# Designing a nanobody against a fungal EF-hand protein

The target is an EF-hand domain-containing protein from Physalacriaceae: MPARLLDEEGDITPEFEAALRVMFAKYASPSSNTLSRAQIQQYFLDTNGVPSPDSEIDEIMEFMDIDEDTGNLTFGGFMQIYQLQTENDEAETWKDLEKHGYNRDLQQN

The starting binder is a 122-residue nanobody: QVQLVESGGGSVQAGGSLRLSCAASGSISSLLEIGWYRQAPGKQRELVAAIRVGSIIIYADFVKGRFTISRDNAKNTVYLQMNSLKPEDTAVYYCKAIQLRRYSSLRIEHYWGQGTQVTVSS

Computed backbone of the complex, before any changes:
Amino acid sequence: MPARLLDEEGDITPEFEAALRVMFAKYASPSSNTLSRAQIQQYFLDTNGVPSPDSEIDEIMEFMDIDEDTGNLTFGGFMQIYQLQTENDEAETWKDLEKHGYNRDLQQN
Amino acid sequence: QVQLVESGGGSVQAGGSLRLSCAASGSISSLLEIGWYRQAPGKQRELVAAIRVGSIIIYADFVKGRFTISRDNAKNTVYLQMNSLKPEDTAVYYCKAIQLRRYSSLRIEHYWGQGTQVTVSS
């Protein structure tokens, strides 16, 4: 059985959160621990192999947890994206994890 | 595709109450937003109340504590309890849902119900 991404309440499991922290940290500015728009675009480009439209990113960001001073995406916001994506499209989340080196047990090889 | 069906609209005297319901065809716990908008004749559609991801609840300023939004995830239904109704609340009330989806890229999809009429007589 693959590792569980969401618990029975629909919350991100500790193992999934740990993987997401590593993925987020690879792109986030060390001083702010947030993703700028450019960093979000680089994340999606590396993860999807294609860029995401700026207009879609902007619209998504209106709903996510952001740093109000900069408008940058927080780790909380990053988790919100993955919680919703996983509820609706779990297979896509597994593709993202595999792209970043995680196996079905959420271990890096 | 999220289908939304509103019910509970009708006519009521000023000061009265109504409870609107919106039944969704799928899980509402996985939505980015679900809530209520209204449109009075000759006016633009405006937010009334919404529940967003993270269980964040938003009310328009004109609500001023008179309306309460709630949800029942087991029934995939969102409610709007409207108290102390005023003639100015007369409008078509629409349920709206916003869903985050992944196809080739992340996308936001917007869904609207057909609306339910609320008429408040003075």

The site on the target is mostly helical. Phe44, Ile60, Phe63, Met64, Ile81 and Leu84 offer a hydrophobic surface, accompanied by the polar Asn48, Gln85 and Asn88 and by acidic residues including Glu59, Asp89, Glu92 and Asp96.

All structures and outcomes here are computed predictions, untested by experiment. Numbering runs sequentially along each chain, without an antibody scheme. Every substitution is made in the nanobody, on the best design so far, called the baseline.

## 1. I108M

Q: Ile108 in CDR3 lies against the target's Glu59, Ile60 and Phe63 and makes a backbone hydrogen bond to its Glu56. What does I108M do?

A: Computed binding goes down, and the starting design remains the baseline. Methionine keeps these contacts except Phe63, while the binder's Leu100 leaves target Ile60. A flexible, unbranched chain may fit here less well than one branched near the backbone.

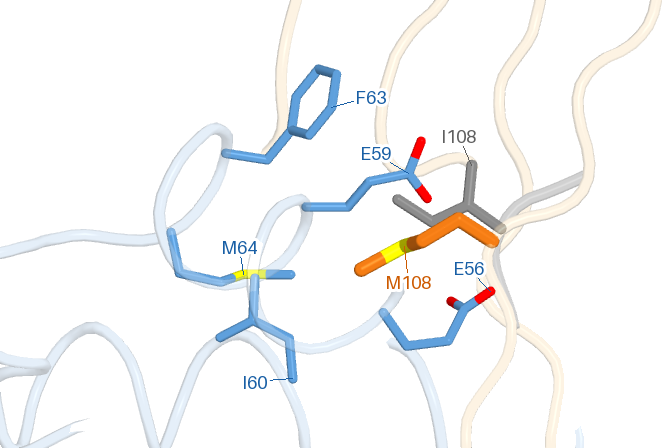
I108M beside target Glu56, Glu59, Ile60 and Phe63, with the old side chain gray, the new one orange and target residues blue. The close-ups each come from a single predicted structure, whose polar contacts are dashed; the text counts only contacts that most of the models share.

## 2. S30Y and I108L

Q: Ser30 in CDR1 touches target Glu87 and hydrogen-bonds to Asn88, while the binder's Ile108 meets target Glu59, Ile60 and Phe63. How do S30Y and I108L fare?

A: They bring a large predicted loss and are dropped. The nanobody cannot be placed reliably on the target. Tyrosine may be too bulky for serine's niche, or leucine the wrong shape, but their effects cannot be separated.

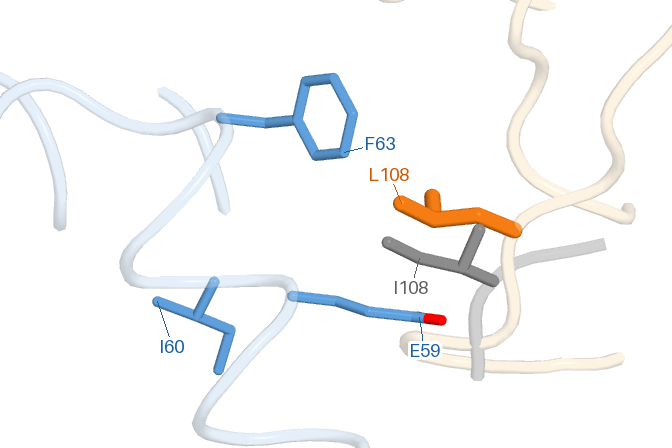
I108L with target Glu59, Ile60 and Phe63.

## 3. L32N, V53R and L106F

Q: Leu32 in CDR1 contacts target Phe63 and Leu84, Val53 in CDR2 shares that leucine, and Leu106 in CDR3 contacts target Phe44 and Ile60. What follows from L32N, V53R and L106F?

A: The design is far inferior by the score, so the baseline stands. No dependable binding arrangement emerges. Putting polar and charged groups against a hydrophobic patch is a plausible cause, though the larger ring at 106 could also contribute.

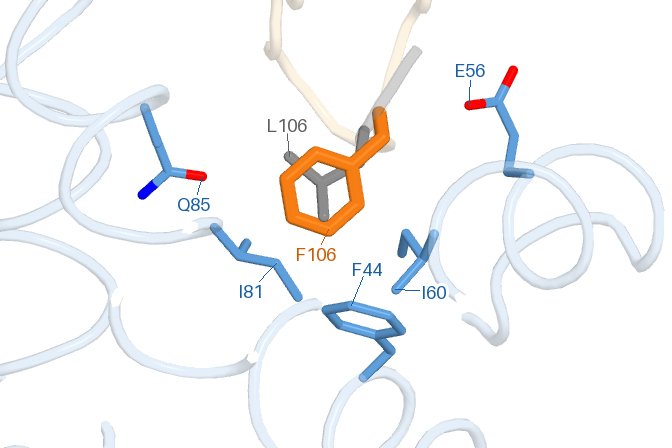
L106F among target Phe44, Ile60, Ile81 and Gln85.

## 4. S29T

Q: Ser29 in CDR1 only grazes target Glu87. What happens with S29T?

A: This is a predicted gain, and S29T enters the baseline. Threonine brushes target Leu84 as well as Glu87, while the binder's Arg102 loses a hydrogen bond to target Gln85. The extra methyl group might steady the loop, but the contacts do not explain the gain.

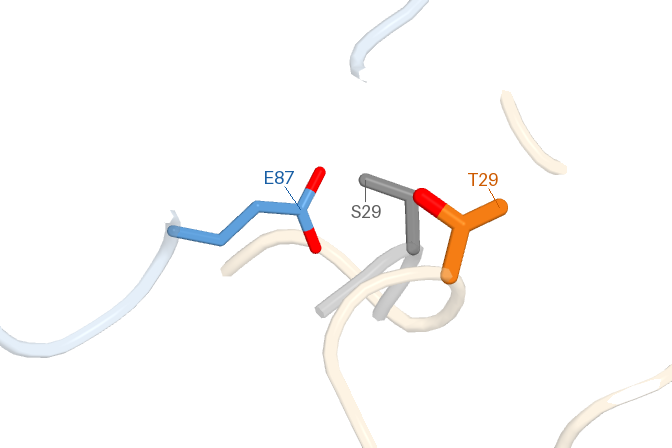
S29T next to target Glu87.

## 5. R52L, G54S and R101P

Q: In CDR2, Arg52 rests on target Phe63 and Gly54 skims target Gln80. Arg101 in CDR3 touches target Asn88 and forms a salt bridge with Asp89. How does the combination R52L, G54S and R101P compare?

A: Computed binding goes down sharply, and none is kept. The model finds no convincing placement for the nanobody. Proline cannot form the salt bridge and restricts the backbone, which makes it a suspect, although the other substitutions may share the blame.

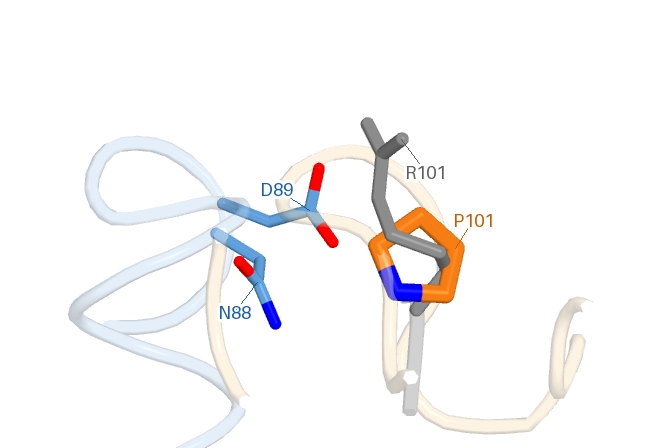
R101P near target Asn88 and Asp89, with the variant laid onto the earlier design's pose.

## 6. G54E, R101N and I108F

Q: The binder's Gly54 sits near target Gln80, its Arg101 pairs with target Asp89, and its Ile108 covers target Glu59, Ile60 and Phe63. What comes of G54E, R101N and I108F?

A: The result is a large predicted loss, leaving the baseline unchanged. Phenylalanine reaches target Met64 too, but asparagine retains only a faint contact with target Asn88, and the binder's Leu100 loses target Ile60. Removing a salt bridge while adding negative charge near an acidic target may outweigh the extra packing, and the ring itself may displace its neighbours.

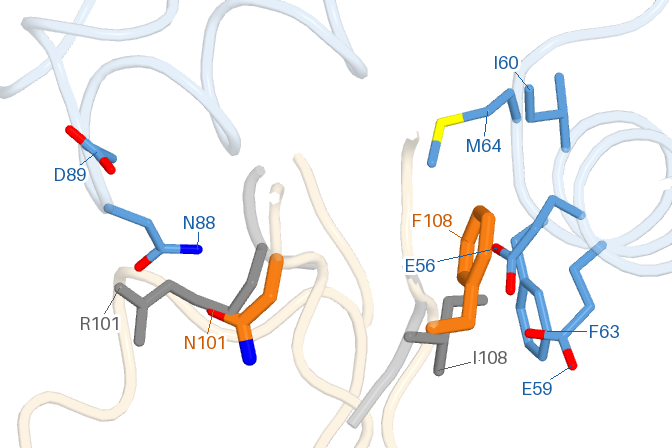
I108F and R101N with target Glu59, Ile60, Phe63, Met64, Asn88 and Asp89.

## 7. R101L and L106Y

Q: The binder's Arg101 engages target Asn88 and Asp89, and its Leu106 nestles against target Phe44 and Ile60. Where do R101L and L106Y lead?

A: This pair is far inferior by the score and is set aside. Tyrosine keeps the old contacts, adds target Ile81 and hydrogen-bonds to Gln85. However, the binder's Leu101 finds no lasting partner, and its Arg102 also lets go of target Asp89. Losing hold of that aspartate probably costs more than any benefit from the ring.

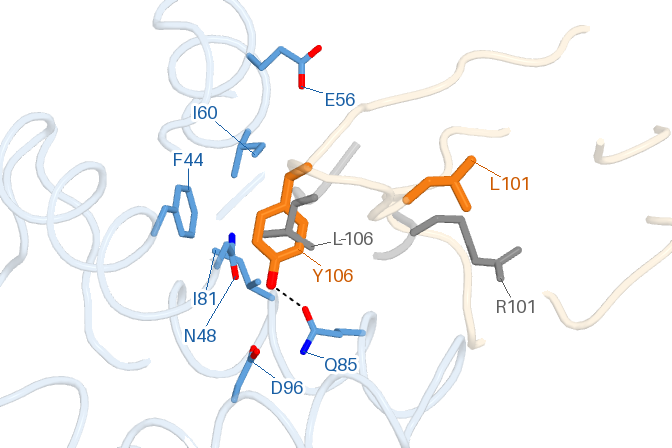
L106Y and R101L with target Phe44, Ile60, Ile81 and Gln85.

## 8. R102K and S104D

Q: Arg102 in CDR3 hydrogen-bonds to the target's Asn48 and Asp89, touches Gln85 and Glu92, and forms a salt bridge with Asp96. The binder's Ser104 brushes target Asn48 and Val50. What is the effect of R102K and S104D?

A: Computed binding goes up, and both join the baseline. Lysine preserves arginine's contacts and adds a salt bridge to target Glu92, while the new aspartate stays peripheral. Lysine's compact charged tip may sit better between the target's acids, though this design alone cannot assign the credit.

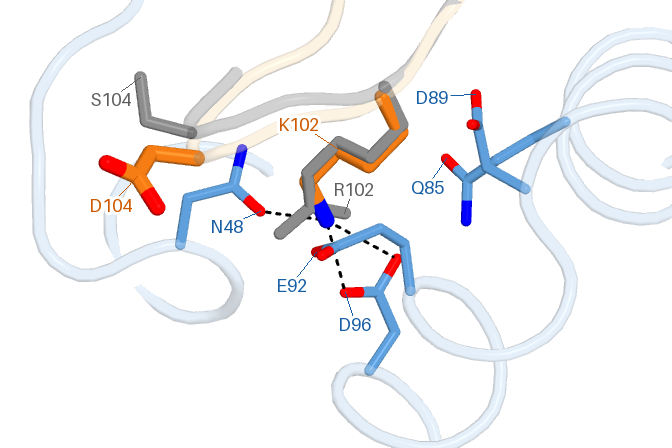
R102K and S104D with target Asn48, Asp89, Glu92 and Asp96.

## 9. L32M, S105A and I108V

Q: The binder's Leu32 meets target Phe63 and Leu84, its Ser105 grazes target Asn48 and Ser52, and its Ile108 now rests on target Glu59 and Ile60. How do L32M, S105A and I108V perform?

A: The design is superior by the score and becomes the baseline. Methionine extends to target Met64, alanine remains marginal, and valine keeps the packing while regaining the backbone hydrogen bond to target Glu56. Fuller coverage of the hydrophobic patch and a closer backbone approach could both help, but neither is isolated.

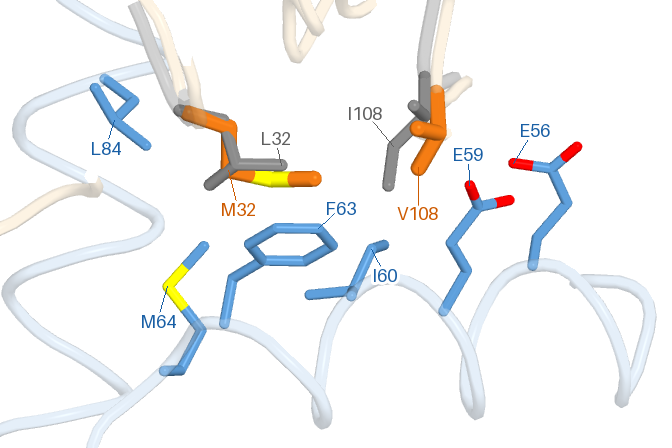
I108V and L32M with target Glu56, Glu59, Ile60, Phe63, Met64 and Leu84.

## 10. M32W

Q: The binder's Met32 lies among target Phe63, Met64 and Leu84. What does M32W change?

A: It causes a large predicted loss, so methionine stays. The complex no longer has a trustworthy modelled structure. Tryptophan is also hydrophobic, but its rigid double ring probably exceeds the space that leucine and methionine can occupy.

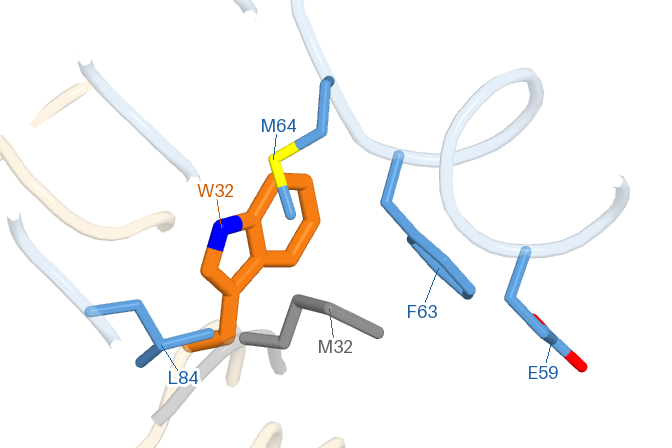
M32W with target Phe63, Met64 and Leu84.

## 11. R101N, D104L and L106Q

Q: Within CDR3, Arg101 pairs with target Asp89, Asp104 skims target Asn48 and Val50, and Leu106 presses on target Phe44, Ile60 and Gln85. What about R101N, D104L and L106Q?

A: Computed binding goes down steeply, and all are discarded. Asparagine just reaches target Asn88, the new leucine has no stable contact, and glutamine merely brushes target Glu56. The loop probably suffers from surrendering a salt bridge and a hydrophobic anchor at once.

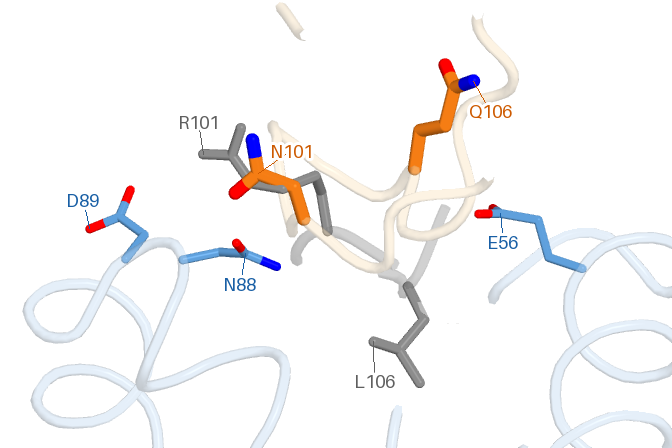
L106Q and R101N near target Glu56, Asn88 and Asp89, with the old binder laid onto the new pose.

## 12. L106A

Q: The binder's Leu106 contacts target Phe44, Ile60 and Gln85. How does L106A fare alone?

A: It is far inferior by the score, and leucine is retained. Alanine makes only a backbone hydrogen bond to target Glu56. The binder's Tyr103 moves onto target Phe44 and Ile81, while its Leu100 loses target Ile60. This suggests that the loop rearranges around the vacancy without making up for leucine.

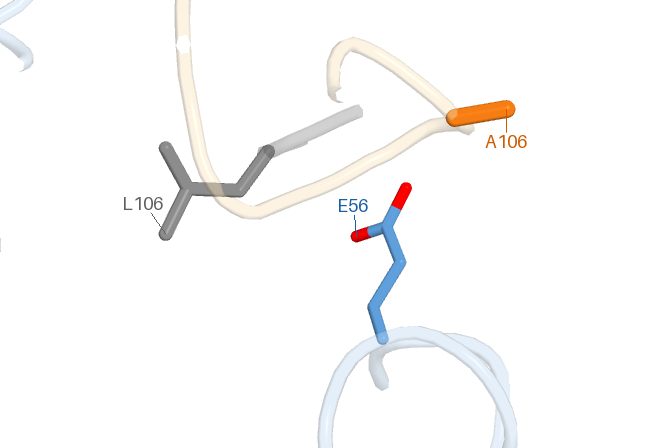
L106A near target Glu56, with the old binder laid onto the new pose.

## 13. R52K and L100G

Q: The binder's Arg52 leans on target Phe63. Leu100 in CDR3 sits against target Ile60, Ile81 and Leu84, with a backbone hydrogen bond to Asn88. What results from R52K and L100G?

A: A large predicted loss follows, and the baseline holds. Where the nanobody sits becomes uncertain. Glycine removes a central hydrophobic side chain and loosens the backbone, so it is the likelier cause, although R52K is not tested separately.

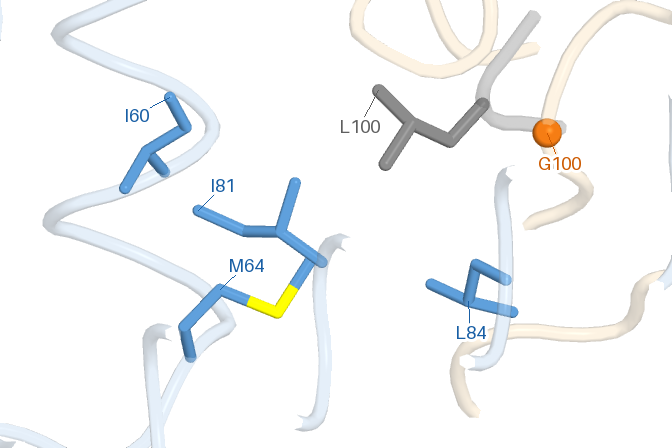
L100G with target Ile60, Met64, Ile81 and Leu84.

## 14. K102R

Q: The binder's Lys102 forms salt bridges with target Glu92 and Asp96 and hydrogen bonds with Asn48 and Asp89. What happens when K102R restores the original residue?

A: Computed binding goes down, so lysine remains. Arginine gains a hydrogen bond to target Gln85 but gives up the Glu92 salt bridge and the backbone bond to Asp89. The binder's neighbouring Arg101 also loses packing. This single substitution supports the idea that lysine's shape matters beyond its charge.

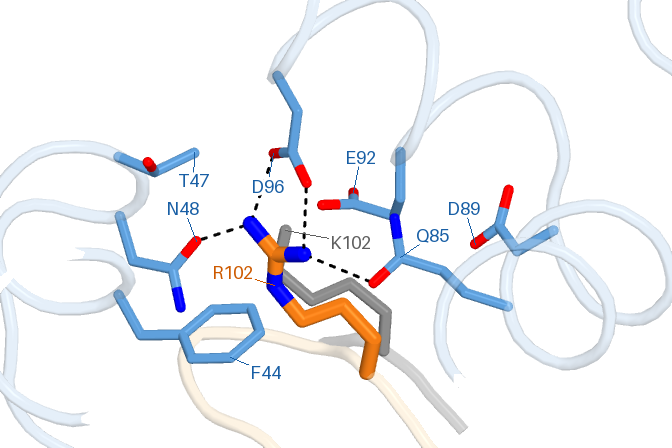
K102R with target Asn48, Gln85, Asp89, Glu92 and Asp96.

## 15. G54L

Q: The binder's Gly54 has only a glancing contact with target Gln80. How does G54L compare?

A: It is inferior by the score and is not adopted. Leucine engages target Gln80 no more closely, the binder's Val53 loses that same partner, and its Arg101 loses the salt bridge to target Asp89. Glycine may permit a CDR2 turn that seats the whole nanobody better.

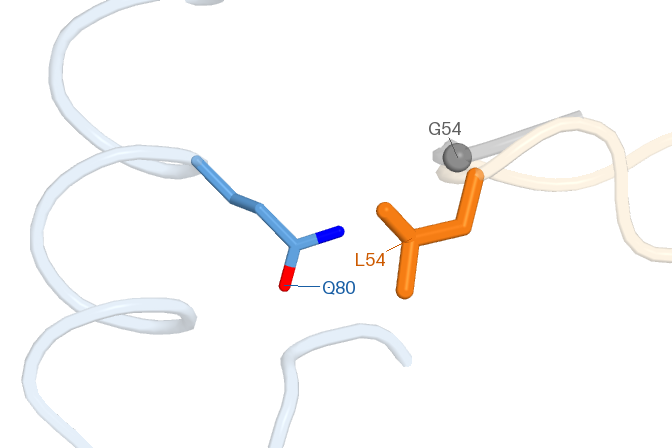
G54L beside target Gln80.

## 16. E33R and R101K

Q: Glu33 in CDR1 touches target Phe63, and the binder's Arg101 contacts target Asn88 and pairs with Asp89. What do E33R and R101K bring?

A: They give a large predicted loss, and neither carries forward. The new arginine still touches target Phe63, but the binder's Lys101 has no persistent contact and its Lys102 detaches from target Asp89. Position 101 may need arginine's reach and forked tip, although the charge reversal at 33 could also hurt.

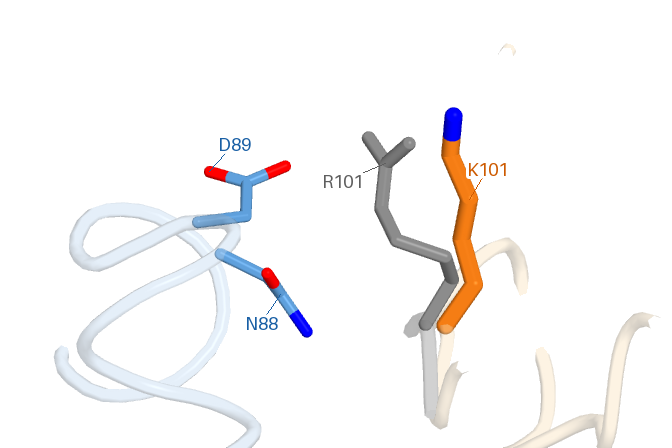
R101K with target Asn88 and Asp89.

## 17. D104N

Q: The binder's Asp104 lightly contacts target Asn48 and Val50. What does D104N do?

A: Computed binding is essentially unchanged, and the baseline keeps aspartate. Asparagine grazes the same target residues plus Glu92. The negative charge therefore seems unimportant at this peripheral position.

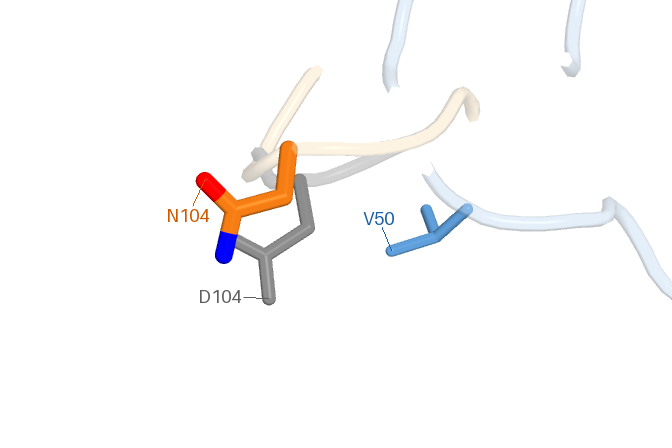
D104N near target Val50.

## What this target wants from a binder

The best overall is design 9, which carries S29T, L32M, R102K, S104D, S105A and I108V. It is far superior to the start by the score, and its interface is predicted with confidence.

Its sequence is: QVQLVESGGGSVQAGGSLRLSCAASGSITSLMEIGWYRQAPGKQRELVAAIRVGSIIIYADFVKGRFTISRDNAKNTVYLQMNSLKPEDTAVYYCKAIQLRKYDALRVEHYWGQGTQVTVSS

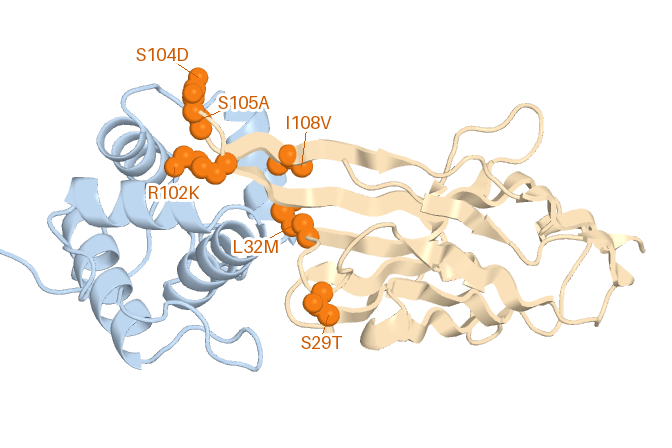
The whole final complex, with the target pale blue, the binder pale orange and side chains that differ from the start as orange spheres.

The predictions favor medium-sized, nonaromatic side chains over the hydrophobic patch. The binder's Leu100 and Leu106 together cover target Phe44, Ile60, Ile81 and Leu84, while its Met32 and Val53 cover target Phe63, Met64 and Leu84. Binder position 108 appears to suit valine or isoleucine, both branched near the backbone.

Against the acidic residues, the predictions favor particular positive side chains: arginine at 101 for target Asp89, and lysine at 102 for target Glu92 and Asp96. The evidence for lysine is more direct, since position 101 changes only alongside others. The binder's Ser30 and His110 add hydrogen bonds to target Asn88 and Glu59, respectively, and its position 104 accepts aspartate or asparagine.

The clearest things to avoid, by these predictions, are tryptophan at 32 and alanine at 106, followed by leucine at 54, methionine at 108 and arginine at 102. Combined substitutions also argue, less directly, against removing the binder's Leu100 or Arg101 and against placing polar groups on the hydrophobic patch.